Point mutations in a nanobody against a Pirellulaceae phosphoesterase

The starting design is a 122-residue nanobody modelled against a phosphoesterase from Pirellulaceae. All structures and binding effects here are computed, and however plausible, none has been measured. Numbering is sequential along each chain and follows no antibody scheme.

Target: MQVGIVSDTHGQSAFAQAAAYVLESFSVEQVLHCGDIGSTGIVEIFSKWPTHYVFGNTDDAREVLREAIEASGGFCYGTMADFELDGRRIGITHGDDAALLTRMIRSHEYALVCSGHTHQKLARQDGPTLVLNPGALFRATQHTVAIVDLQTMQHEIVGV

Starting design: QVQLQESGGGSVQAGGSLKLSCAASGRLDSRYGMGWFRQAPGQDREFVATILSERTRQYADSVKGRFTISRDNAKNTGYLQMNSLKPEDTAVYYCAAIRRSRDPRLGDADYWGQGTQVTVSS

Predicted structure:
């Protein structure tokens, strides 16, 4: 399964739509959103995929966002996600709680730990865990998304 | 409205296996996953597992690698396969219907079964 990974959209629909076209070109099957969603318009843009959301530190209208995520058929985990997808254990937290992010990474219990918050792309291996920040779709030197193949754990960070 | 009915509880020795079933009286719409919770005497109800979609599952750390959740959509029935059972798995097990927009780890479910007893002896 190919998954698309995005973060820090901050309600910027034009950049989010451009990211959605990139994800379509990689034939992604599901999307992970690492927080700072910003608006229900973002939820609508990613509604064409099963999309997994966490909240970031700037997501204030959480009940409105939760309702939109439900209506879109998406998944809402609050501030921390921990689930199996295609046999891979995935952790997601926005990254504003640095202690939580560190504990998830250092547990070595995840195949993939995704975060955002810093608006800086990052990919590194920490033991068995791929640690990934897809970058941001708002206020970054380059707007980026990530693609991960859950069968191989190969990744790519791609410009929007 | 949806009614949930558990079956398959019982007594087993440590190391044994049980399979729980949860039949829904009506079809749950696509907003709902199916899950399992358990409550031991004098303890709070705790999350065990949920199946959010055919490919998306969650497990409590205490049951990972031992329990497997599944669902047969044609039969409108969820299952919990429990292997390598331990005495600390002794509890009343509740089936639940949980919206995908909610965190099952917080016990936030819309529909609950009546519960089925699982007893694991040493």

The nanobody's CDR2 runs along a target strand, making backbone hydrogen bonds with E84 and D86 and covering the target's aromatic F75, Y77 and F83. CDR1 and CDR3 converge on a target helix, where binder residues R31, R99 and S101 all meet E70. Framework residues D61 and K64 face a mix of target charges around D82 and R89.

S101→L, in CDR3, scores far below the starting design. The serine hydrogen-bonds to target E70, rests against it, and bonds through its backbone to target R66. With leucine the calculation finds no reliable placement for the nanobody, suggesting that a larger, nonpolar side chain fits poorly here.

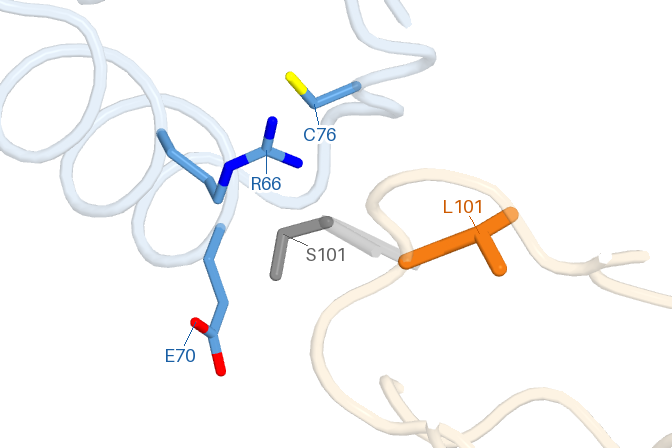
S101→L laid onto the earlier design's pose, with the old side chain gray, the new one orange, and target R66, E70 and C76 blue. In every panel, a dashed line is a polar contact in that particular model; the text counts only contacts that most of the models share.

R31→K, in CDR1, is predicted to be advantageous and becomes the running best. Arginine forms a salt bridge with target E70, whereas lysine touches that glutamate without one. The positive charge remains, but the contacts do not explain the gain.

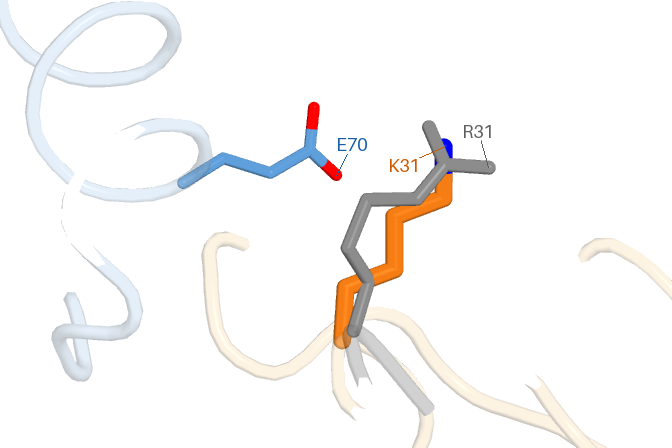
R31→K beside target E70.

For T56→V, in CDR2, the predicted effect is positive, and the mutation is carried forward with K31. Threonine contacts only target F83, while the similarly sized valine reaches H52 and F75 too. Swapping a hydroxyl for a methyl probably suits these aromatic surroundings, even though binder R55 loses its backbone hydrogen bond with target D86.

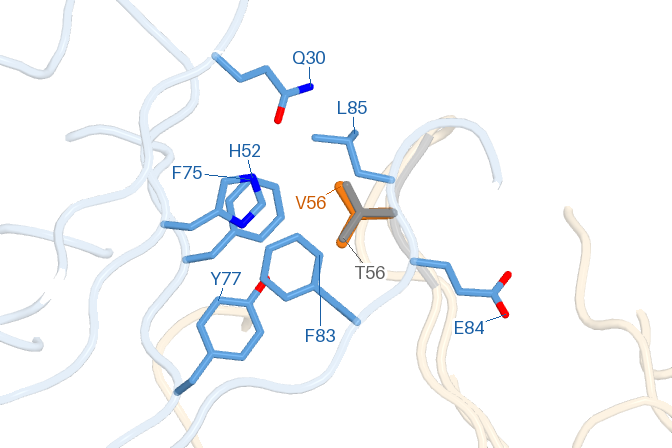
T56→V among target H52, F75, Y77 and F83.

S101→W is strongly disfavored by the calculation. Tryptophan lies against target R66 and E70, but the backbone hydrogen bond to R66 is gone. Neighbouring binder R100 also loses a contact with target G73 and its backbone bond with C76, as though the bulky ring displaces the loop.

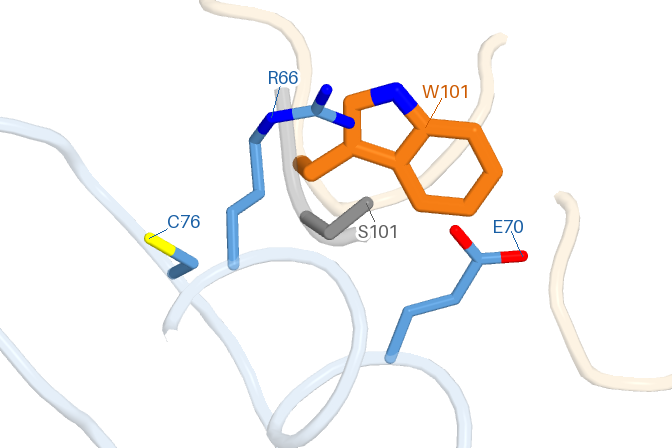
S101→W with target R66, E70 and C76.

With R100→Y, in CDR3, predicted affinity is much lower than for the running best. Tyrosine keeps the contact with target F75 and the backbone bond with C76, but lacks arginine's charge and its hydrogen bond to the G73 backbone. Binder S53 and V56 both lose touch with target F75, so the ring may disturb CDR2 packing as well.

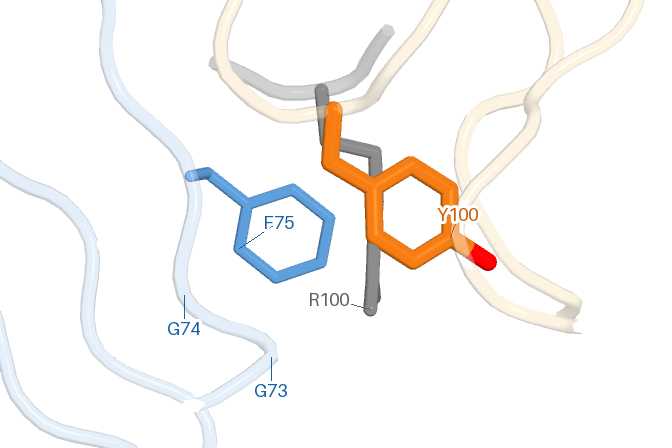
R100→Y beside target G73, G74 and F75.

R100→M scores below the running best. Methionine also holds on to target F75 and C76 and lets go of G73, though without the losses in CDR2. A flexible chain seems less disruptive than a ring, but nonpolar contact alone apparently cannot replace arginine.

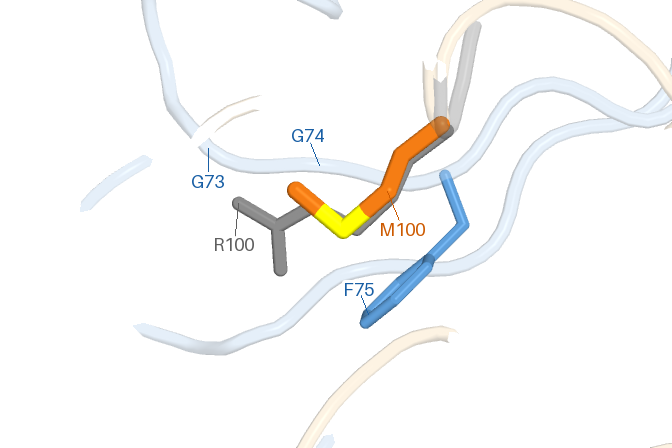
R100→M beside target G73, G74 and F75.

L52→W, in CDR2, is predicted to be tolerated, with no clear change, so leucine stays. Leucine touches target F75 and Y77, and tryptophan only F75. Shifts elsewhere may cancel out: among them, binder R55 regains its backbone bond with target D86, while binder R100 loses its own with target C76.

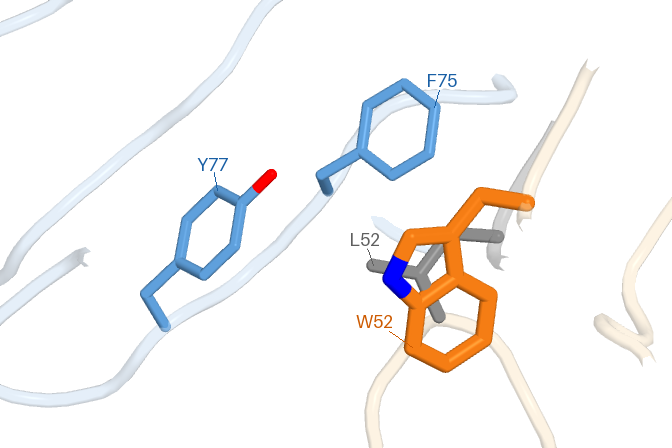
L52→W with target F75 and Y77.

The predicted effect of R99→Q, in CDR3, is negative. Arginine forms a salt bridge with target E70, which the shorter, neutral glutamine only grazes. Losing that charge pair is the likely cost.

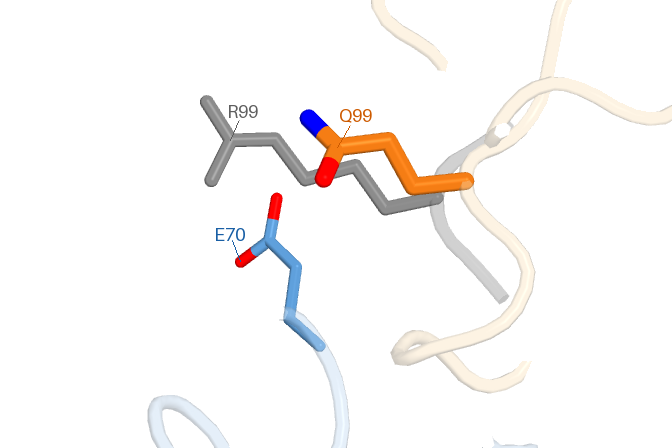
R99→Q beside target E70.

R99→H scores far below the running best. Histidine sits against target E70 but, being short and mostly uncharged, does not replace the salt bridge. Binder K31, V56 and R100 also lose contacts with target E70, F75 and C76 respectively, which may explain the larger penalty.

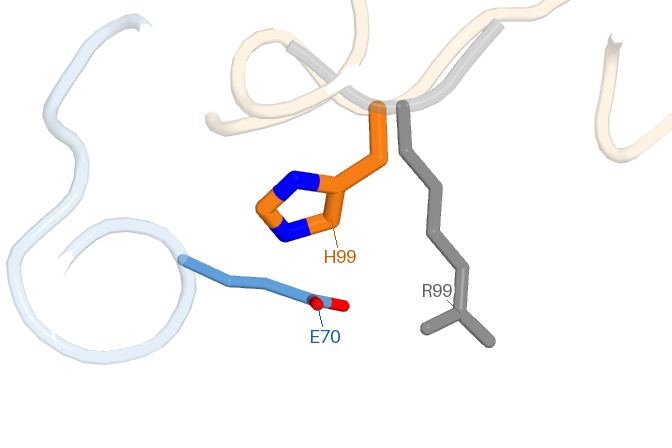
R99→H beside target E70.

Y59→Q, in CDR2, is predicted to be very damaging. Tyrosine lies against E84 on the target strand, whereas glutamine finds no lasting contact. The broad ring probably helps seat CDR2, and easing a like-charge approach between binder D61 and target E109 does not compensate for its loss.

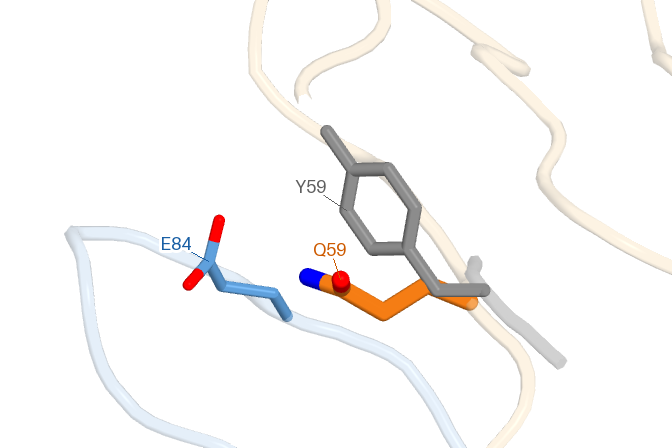
Y59→Q beside target E84.

R55→Y, in CDR2, is disfavored relative to the running best. Tyrosine preserves the contact with target M1 but gives up salt bridges with E29 and D86. The lost charge or a poor fit of the rigid ring could be responsible, and this variant cannot separate the two.

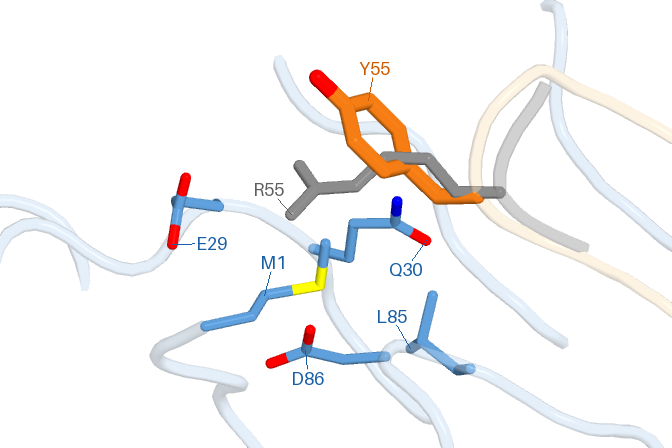
R55→Y among target M1, E29 and D86.

R100→K scores above the running best and is kept alongside K31 and V56. Lysine retains the contact with target F75 and the backbone bond with C76 while releasing G73. Binder R55 recovers its backbone bond with target D86, and binder D103 now meets target Y77. Since methionine and tyrosine also release G73, positive charge on a flexible chain appears to be what matters.

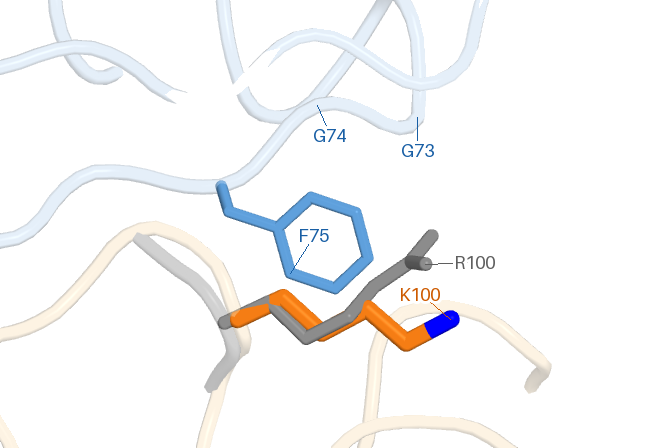
R100→K beside target G73, G74 and F75.

V56→L gives much lower predicted affinity than the new running best. Valine nestles among target H52, F75 and F83, but the leucine variant has no dependable modelled pose. As threonine also fits, the site seems to call for a compact, beta-branched side chain.

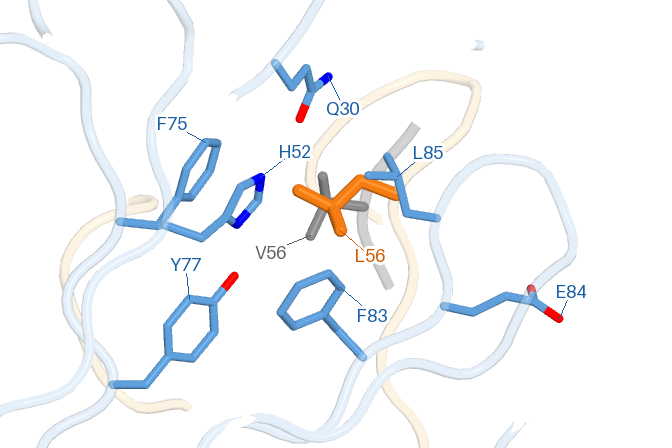
V56→L among target H52, F75, Y77 and F83.

For S101→R, the predicted effect is strongly negative. Arginine could in principle pair with target E70, yet the complex can no longer be placed with confidence. The likely obstacle is size, at a spot where serine fits closely against target R66 and E70.

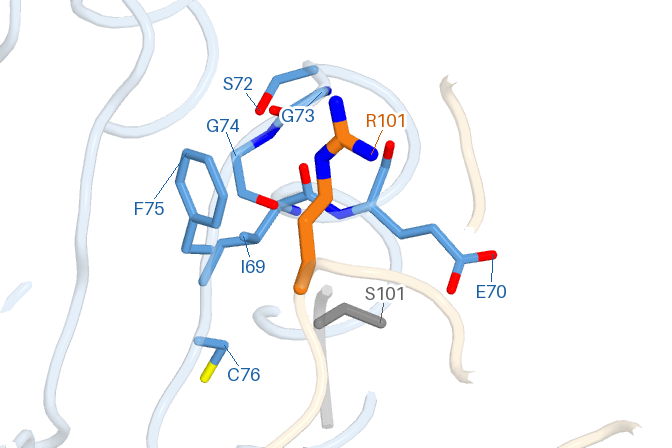
S101→R laid onto the earlier design's pose, with target I69, E70, F75 and C76.

S53→Y, in CDR2, is heavily disfavored. Serine touches target F75, while tyrosine makes no consistent contact despite its size. Binder R55 loses both its salt bridge and its backbone bond with target D86, and binder K31 parts from target E70, suggesting that the ring shifts the nanobody.

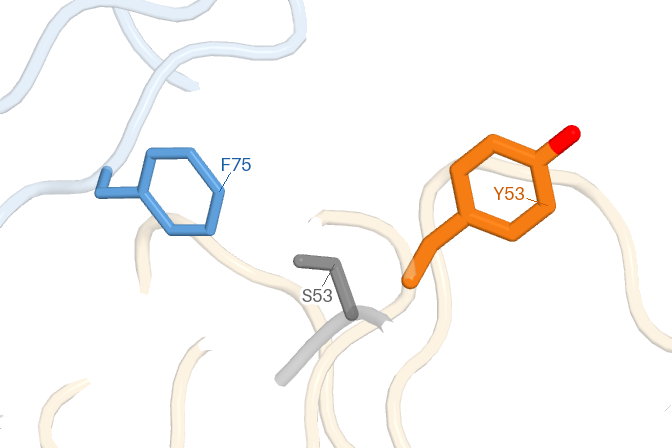
S53→Y beside target F75.

S101→E scores far below the running best. Serine's hydrogen bonds with target R66 and E70 give way to a model with no trustworthy pose. Repulsion from E70 may contribute, but neutral and positive replacements also fare badly, so added bulk could be enough.

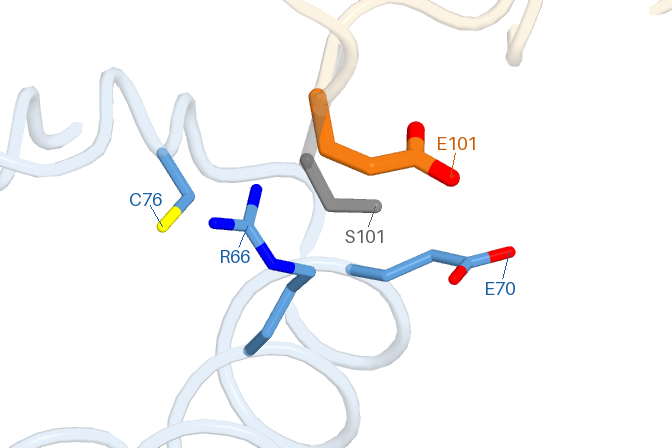
S101→E with target R66, E70 and C76.

R55→L leaves predicted affinity about level, and the running best keeps arginine. Leucine loses the salt bridges with target E29 and D86 and the backbone bond with D86, and only brushes M1, Q30, E84, L85 and D86. Those bonds therefore look dispensable, and tyrosine's penalty more likely comes from its ring.

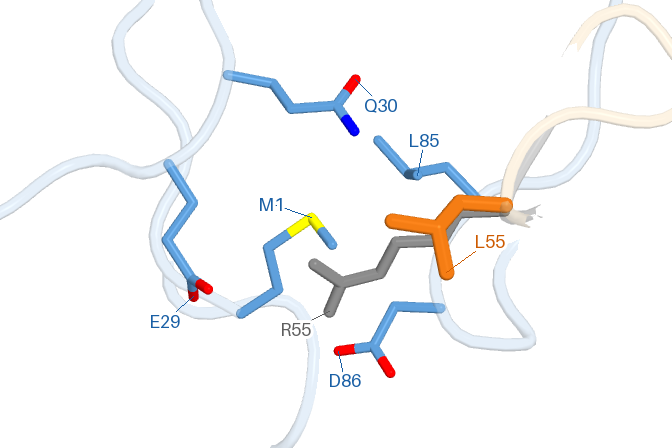
R55→L among target M1, E29, Q30, L85 and D86.

S101→P is predicted to be severely damaging. Proline contacts target F75 and C76 instead of R66 and E70, and binder K31, R55 and V56 lose contacts with target E70, D86 and F75 respectively. Proline is small, so serine's hydroxyl and backbone freedom probably count as well as its size.

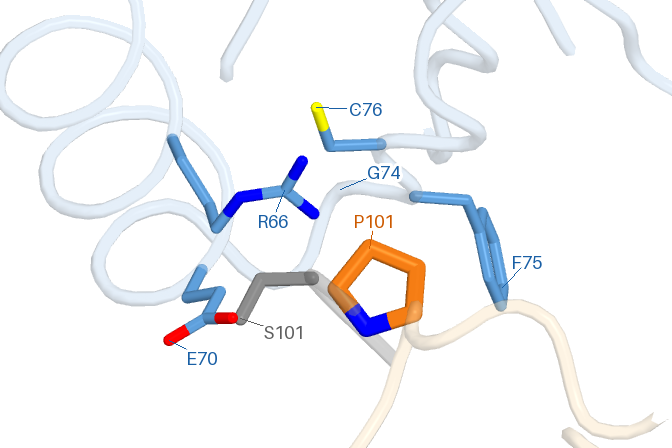
S101→P with target R66, E70, F75 and C76.

The best design overall is R31→K/T56→V/R100→K, which scores far above the starting design and has a confidently predicted interface.

Final design: QVQLQESGGGSVQAGGSLKLSCAASGRLDSKYGMGWFRQAPGQDREFVATILSERVRQYADSVKGRFTISRDNAKNTGYLQMNSLKPEDTAVYYCAAIRKSRDPRLGDADYWGQGTQVTVSS

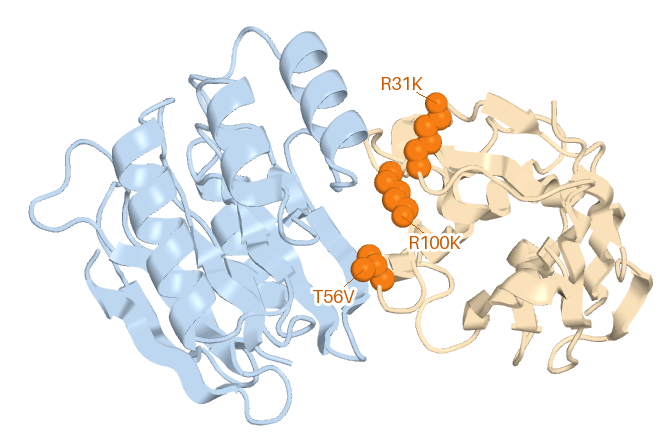
The final complex, with the target pale blue, the binder pale orange, and the side chains of R31→K/T56→V/R100→K as orange spheres.

The predictions favor a binder that engages both the target's helix at E70 and its aromatic patch and strand around F75, F83 and E84. At the helix, they favor arginine at binder position 99 for its salt bridge, lysine over arginine at 31, and a small, hydrogen-bonding serine at 101, where every replacement tried is heavily penalized. Position 100 does best with a flexible, positive side chain, preferably lysine, lying against target F75 while its backbone pairs with C76.

In CDR2, they favor a compact, nonpolar valine at 56, a small residue at 53 and tyrosine at 59, together with backbone pairing to the target strand. Binder positions 52 and 55 allow more freedom, accepting tryptophan and leucine respectively without gain. The changes to avoid are extra bulk at 53, 56 or 101, proline at 101, loss of positive charge at 99 or 100, glutamine in place of the ring at 59, and tyrosine at 55.